Mutating a minibinder against a Bacteriovoracales nucleotidyltransferase

The starting design was a 72-residue minibinder, and its target was a nucleotidyltransferase from Bacteriovoracales, possibly a single domain of that protein. All structures and binding effects described here were computed, and none was measured.

Target sequence: MKLSEIVTELKAAKINYMIVGGYAVNFHGYSRNTVDIDLIIKLTLANLKKVEKILNGLGMVSKLPIDAASVFKFREEYIQNRNMIAWNFYSEEDPTDQVDILITHDVSDFKAEKFKVGDMIFKVISKDDLIAMKKESGREKDLLDIKELSK

Starting binder sequence: MEVTFDEIAAEMKKYGISADNTHFAIVDLAMGDPDFEIKKVPREGDDMSFYVADLDKVLAKILAHGKKLAAQ

This is the structural model for those sequences.
């Protein structure tokens, strides 16, 4: 699954979104191999339904037996009691193709930066907010990303 | 017997297990039990889907887990 395909659909549906994770690191100038697409959206029921429809239409399915309505209704329970960070979708044709919709944060929590690549504009979490998010997670790869992003 | 998640919730209610705890039991089993079988079924003329399971295969697991959640 290519990032450009998903962003095209998100823009067409007028979903307020922001790219985070490994692709955001790449956009900010530290190129490393990344396969997962990580997104933050405005977490309304309408947007969750639209994202589900878009991803299902691209051949991707929810890993867990949850839907937009249950994510919206039970978001806090999923975070607090099941340690769920994201609503994960994977491609049935190639399960290594994955998209995560983060549920722990909303686009309103962060500032976006826009990146133009050809005729496309991508919305990406700001460099400062990306660093802050990675400090919260504390994983070993996040420490390396922080070092490179801070140069 | 193939049943929907709503039909499972109705059955669990007979044992005193709430619809919410039935949902959480299904999610927890889907995360942690590789033998827990459910499937997603598309609806004709609508891109919405729903989930079904074989009640005979899932009842005991959902009931046991639902009771644990209710005791918390």
């Amino acid at each position: 699954m290519k990032l450009s395909e998903i962003v095209t659909e998100l823009k067409a549906a007028k979903i307020n979104y922001m790219i985070v994770g490994g692709y955001a690191v790449n956009f900010h100038g530290y190129s490393r191999n990344t396969v997962d697409i990580d997104l933050i959206i405005k977490l309304t029921l309408a947007n969750l339904k639209k994202v589900e429809k878009i991803l299902n239409g691209l051949g991707m399915v929810s890993k867990l037996p949850i839907d937009a309505a249950s994510v919206f209704k039970f978001r806090e329970e999923y975070i607090q009691n099941r340690n769920m960070i994201a609503w994960n979708f994977y491609s049935e044709e190639d399960p290594t193709d994955q998209v995560d919709i983060l549920i722990t944060h909303d686009v309103s929590d962060f500032k976006a930066e826009k990146f133009k690549v050809g005729d496309m504009i991508f919305k990406v979490i700001s460099k400062d907010d990306l660093i802050a998010m990675k400090k919260e997670s504390g994983r070993e790869k996040d420490l390396l990303d922080i070092k490179e992003l801070s140069k | 017997m193939e049943v929907t998640f709503d039909e499972i919730a109705a059955e669990m209610k007979k044992y005193g297990i709430s619809a919410d705890n039935t949902h959480f039991a299904i999610v927890d089993l889907a995360m942690g039990d590789p033998d827990f079988e459910i499937k997603k079924v598309p609806r004709e003329g609508d891109d919405m889907s729903f989930y079904v399971a074989d009640l005979d295969k899932v009842l005991a697991k959902i009931l046991a887990h639902g009771k644990k959640l209710a005791a918390q």

The binder rested mainly on its second helix. There, His23 and Phe24 lay against the target's Phe74, with His23 also hydrogen bonding to Tyr78 and Phe24 reaching Glu77, Tyr78 and Arg82. On either side, binder Asp20 formed a salt bridge with target Lys73, and binder Asp28 formed one with target Arg82. Nearby, Pro65 in a target loop was surrounded by the binder's Phe5, Ile26, Ala30, Ile38 and Tyr51, while binder Met31 lay against target Leu64 and Arg82.

1. As a result of V27N, predicted affinity decreased. Val27, in the binder's second helix, had only grazed target Pro65 and Ile66. Asparagine brushed these and Leu64, Tyr78 and Arg82 without engaging any firmly. The pose shifted, bringing binder Lys39 and Lys40 into salt bridges but separating binder Phe5 and Tyr51 from Pro65, and binder Phe24 from Tyr78. A polar amide may have been poorly suited to these largely nonpolar surroundings. The starting design was kept.

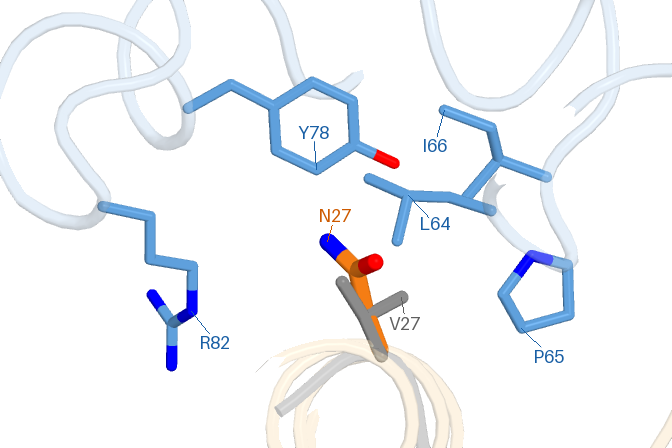
V27N is shown with the old side chain in gray, the new one in orange, and target Leu64, Pro65, Ile66, Tyr78 and Arg82 in blue. Throughout, dashed lines are the polar contacts of just the one model drawn; the text counts only contacts that most of the models share.

2. On this prediction, N21D would make binding stronger. Neither asparagine nor aspartate at this position in the second helix made lasting contact with the target, but the pose moved. The binder's loop residues Lys39 and Lys40 formed salt bridges with target Glu92 and Glu52, respectively, and Lys40 settled against Ile66, while binder Phe5 and Tyr51 left Pro65. Similar changes had accompanied V27N, so they did not explain the gain by themselves. N21D was carried forward.

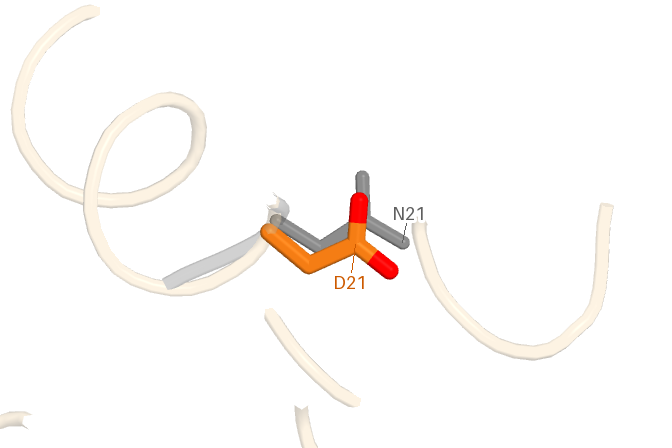
N21D is shown, with no target residue near enough to draw.

3. Per the model, F50S probably impaired recognition of the target. In the best design so far, Phe50 on the binder's second strand lay against target Pro65, a favorable pairing of an aromatic face with a proline ring. The small, polar serine gave up that contact. The salt bridges from binder Lys39 and Lys40 also disappeared, as did the contact between Lys40 and target Ile66, suggesting that the phenylalanine helped position the neighboring loop. Phe50 stayed.

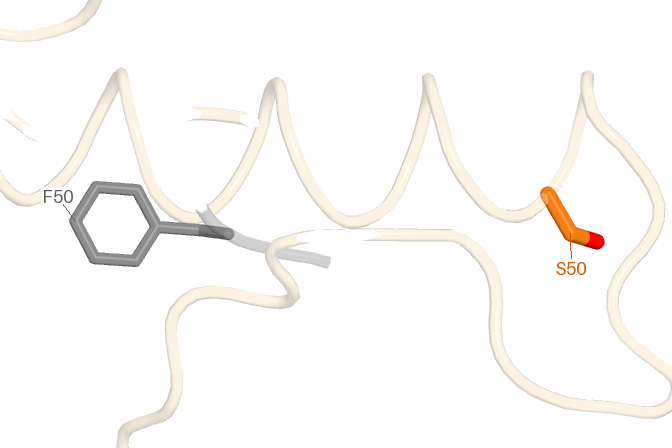
F50S is shown with the old binder laid onto the new pose, and no target residue is near enough to draw.

4. As a variant of the best design so far, M48K was predicted to be a much weaker binder. Met48, in a binder loop, had nestled against target Ile66 and Asp67. With lysine there, the complex could not be placed reliably, so no new contacts could be read. Lysine might have seemed a natural partner for Asp67, but an uncharged, greasy side chain against Ile66 was probably worth more. The mutation was discarded.

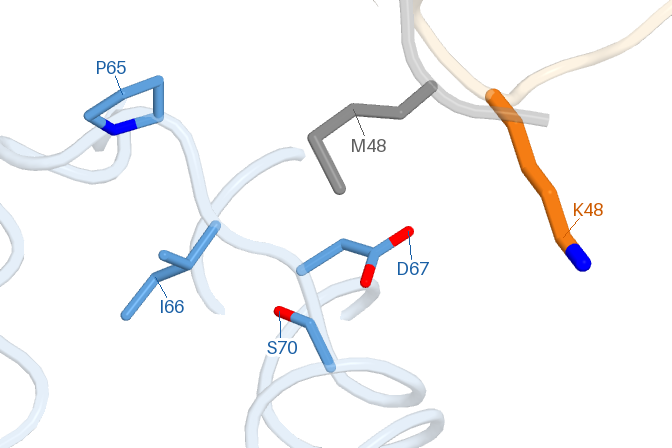
M48K is shown with the variant laid onto the earlier design's pose, near target Pro65, Ile66, Asp67 and Ser70.

5. Predicted affinity for the target after F24E was greatly reduced. Phe24, in the second helix, had covered target Phe74, Glu77, Tyr78 and Arg82. Glutamate still touched Phe74 and formed a salt bridge with Arg82, but it also placed a negative charge close to Glu77. That repulsion, together with the loss of nonpolar surface, probably outweighed the new ion pair. The mutation was not kept.

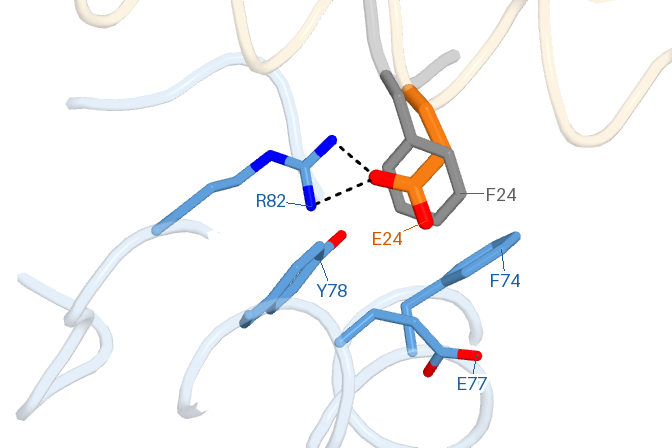
F24E is shown with target Phe74, Glu77, Tyr78 and Arg82.

6. As a result of S49H, computed affinity increased. Position 49, on the binder's second strand, had no persistent contact with the target as either serine or histidine. Elsewhere, binder Glu44 lost its packing and salt bridge with target Lys53. The contacts therefore offered no explanation for the improvement. S49H joined N21D in the best design so far.

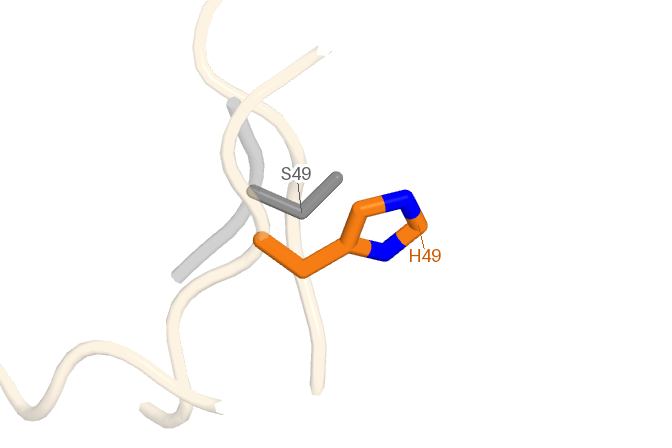
S49H is shown, with no target residue within drawing range.

7. On this prediction, F24L and V41I together would make binding stronger. In the second helix, Leu24 kept the phenylalanine's contacts with target Phe74, Glu77 and Arg82, though not with Tyr78, and neighboring His23 gained a contact with target Ser70. Position 41, in a binder loop, stayed clear of the target both before and after. The site at 24 evidently did not require an aromatic ring, but neither mutation was tested alone, so the credit could not be assigned. Both were carried forward.

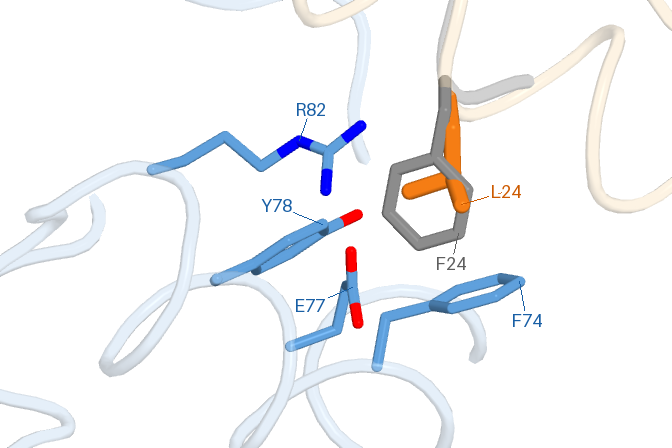
F24L is shown with target Phe74, Glu77, Tyr78 and Arg82.

8. Per the model, K39R probably left recognition of the target intact. Lys39, in a binder loop, had formed a salt bridge with target Glu92. Arginine preserved the positive charge but only skimmed Glu92 and Tyr90. Since the bridge went at no clear cost, it probably contributed little, as is common for ion pairs exposed to water. Lys39 was retained.

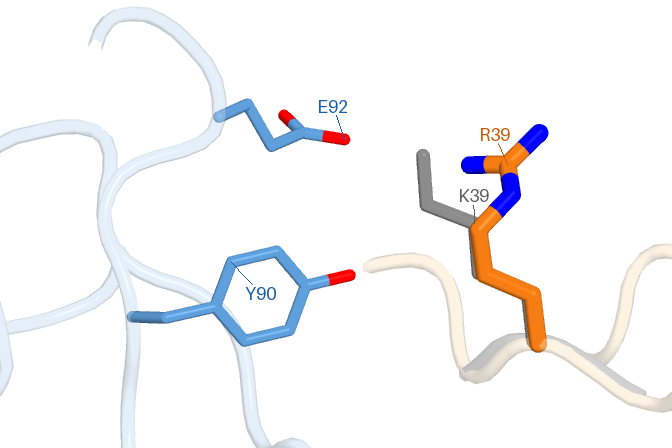
K39R is shown with target Tyr90 and Glu92.

9. As a variant of the best design so far, F50W was expected to be a far weaker binder. Tryptophan on the second strand still met target Pro65, as phenylalanine had. However, binder Lys40 lost its hold on target Pro65, Ile66 and Asp67, and a new salt bridge between binder Asp46 and target Lys49 did not compensate. The larger ring may have crowded the loop carrying Lys40. With serine also disfavored, this site appeared to need a closely fitting side chain, and Phe50 remained.

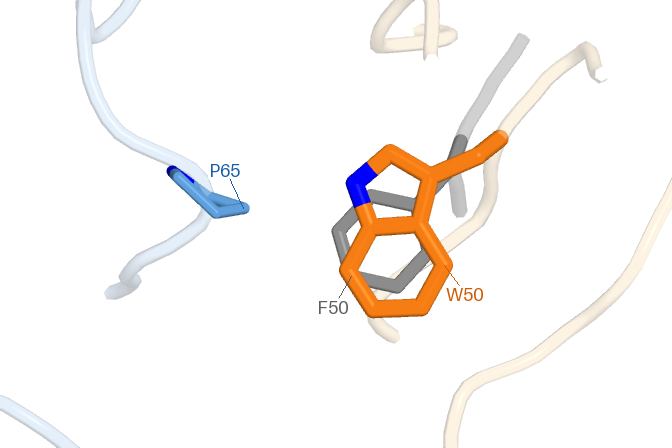
F50W is shown with target Pro65.

10. Modelled affinity for the target after H23Q was reduced. His23, in the second helix, had rested against target Ser70 and Phe74 while hydrogen bonding to Tyr78. Glutamine kept the packing but made its hydrogen bond to the backbone of target Pro65 instead, and binder Val27 came into contact with Tyr78. The histidine's bond to Tyr78, held by a compact, rigid ring, was probably more valuable than its replacement. His23 was kept.

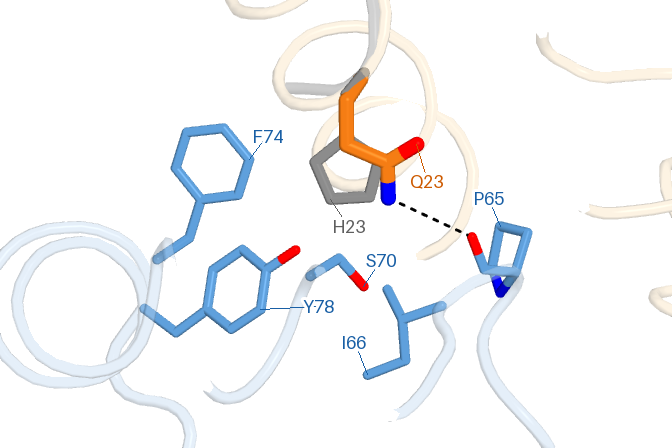
H23Q is shown with target Pro65, Ile66, Ser70, Phe74 and Tyr78.

11. As a result of L24V, predicted affinity decreased. Leucine had spanned target Phe74, Glu77 and Arg82, whereas the shorter valine reached only Phe74. New packing of binder Val27 against Tyr78, and of binder Asp28 against Arg82, did not make up the difference. Position 24 seemed to need reach as well as nonpolar character, and valine's branching near the backbone is also less favorable in a helix. Leu24 stayed.

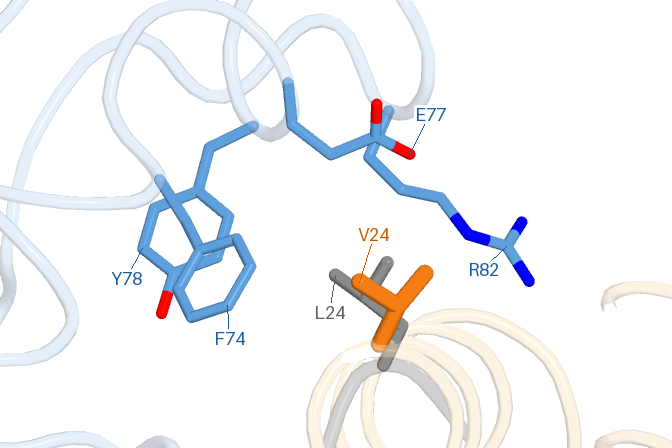
L24V is shown with target Phe74, Glu77, Tyr78 and Arg82.

12. On this prediction, K67R would make binding no different. Position 67 lay in the binder's third helix, where neither lysine nor arginine engaged the target. A neutral result was consistent with exchanging similar charges away from the interface. The best design so far was unchanged.

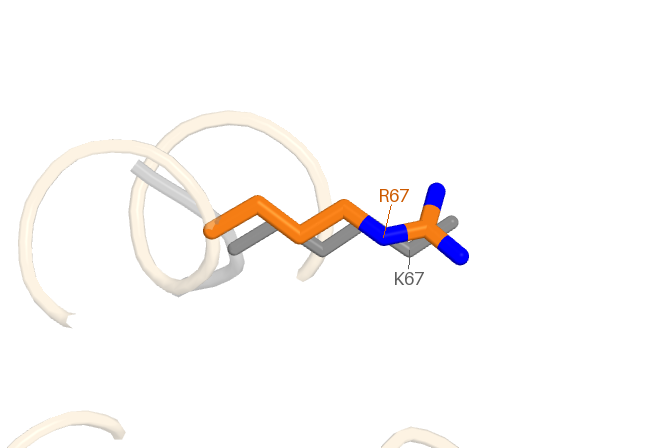
K67R is shown, with no target residue close enough to appear.

13. Per the model, the combination of D20R and F50L probably impaired recognition of the target. In the second helix, Arg20 still touched target Phe74 but traded the aspartate's salt bridge with Lys73 for one with Glu77. On the second strand, Leu50 kept contact with target Pro65, and binder Met48 joined it there. Meanwhile, binder His23 came away from Ser70, Leu24 from Phe74 and Lys39 from Glu92. The helix may have been seated less well, but either mutation or both could have been responsible. Neither was kept.

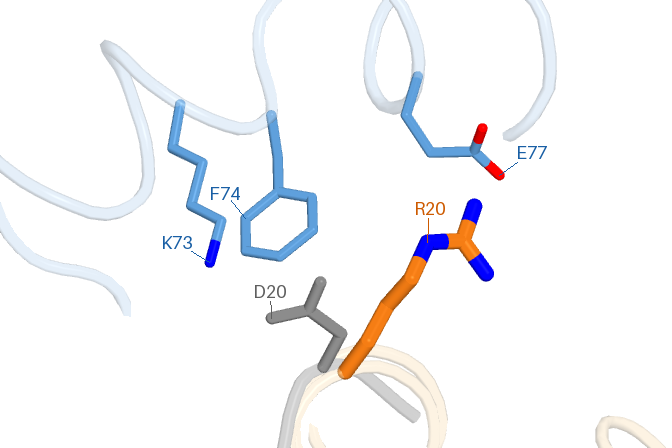
D20R is shown with target Lys73, Phe74 and Glu77.

14. As a variant of the best design so far, K39L was predicted to be about equally effective. Leucine removed the charge at this loop position, and with it the salt bridge to target Glu92, leaving only a glancing contact with Tyr90. Together with K39R, this suggested that the bridge was dispensable. With nothing gained, Lys39 remained.

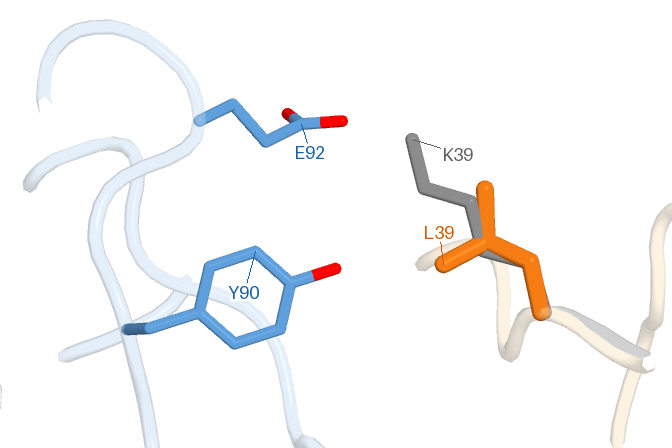
K39L is shown with target Tyr90 and Glu92.

15. Computed affinity for the target after H23Y was sharply reduced. Tyrosine still lay against target Ser70 and Phe74 but lost the hydrogen bond to Tyr78, which binder Val27 now touched. Both replacements for His23 had given up this bond and fared worse, supporting its importance. Tyrosine's extra bulk and lack of a substitute hydrogen bond may explain why it cost more than glutamine. The mutation was discarded.

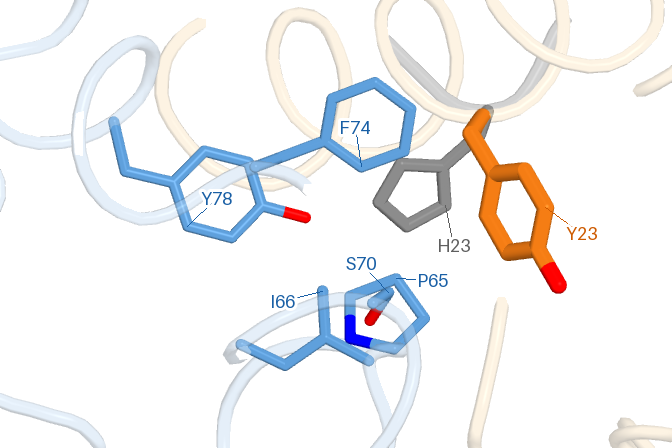
H23Y is shown with target Pro65, Ile66, Ser70, Phe74 and Tyr78.

16. As a result of D46Q, predicted affinity held. Asp46, in a binder loop, had made only marginal contact with target Lys49 and Asp67, and glutamine merely brushed Asp67. With so little interaction to begin with, removing the charge apparently mattered little. Asp46 was retained.

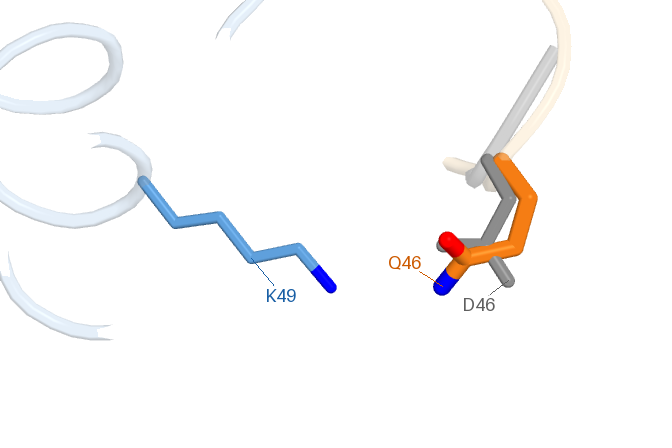
D46Q is shown with target Lys49.

The best design overall was the one from variant 7, carrying N21D, F24L, V41I and S49H. It was predicted to bind far better than the starting design, with a confidently modelled interface. Of its mutated residues, only Leu24 made lasting contact with the target.

Final binder sequence: MEVTFDEIAAEMKKYGISADDTHLAIVDLAMGDPDFEIKKIPREGDDMHFYVADLDKVLAKILAHGKKLAAQ

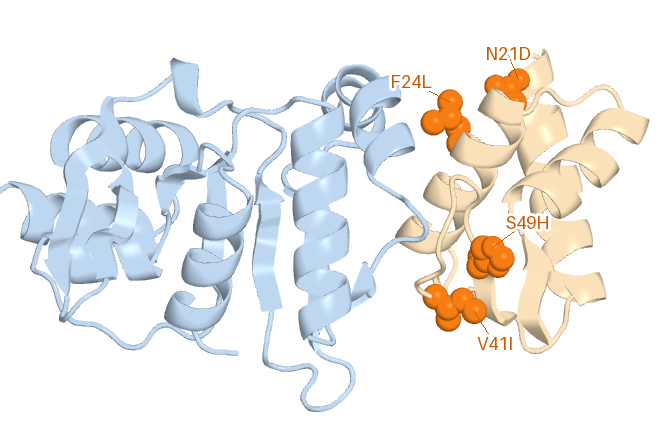
The whole final complex is shown with the target in pale blue, the binder in pale orange, and the side chains that differ from the start as orange spheres.

Against this target, the predictions favored a binder that covered two neighboring patches. On the target helix bearing Phe74 and Tyr78, they favored histidine at binder position 23, hydrogen bonded to Tyr78, and a nonpolar side chain longer than valine at 24, with leucine in the best design. Binder Asp20 and Asp28 flanked these, pairing with target Lys73 and Arg82, although neither was mutated alone. On the target loop from Leu64 to Asp67, they favored phenylalanine at binder position 50 against Pro65 and methionine at 48 against Ile66. Binder Ile26, Ala30, Met31, Ile38 and Lys40 completed that patch, with Lys40 also pairing with target Glu52 and nearby Pro42 meeting target Asn56 and Val61, but these went untested.

The predictions also favored Asp21 and His49, and accepted Ile41 alongside Leu24, for reasons the contacts did not reveal. Binder positions 39, 46 and 67 tolerated the changes tried. The choices they disfavored were a negative charge or a short side chain at 24, lysine at 48, asparagine at 27, a much smaller or larger residue at 50, and replacements at 23 that gave up the bond to Tyr78. A new salt bridge was no assurance of better predicted binding when close packing was lost along the way.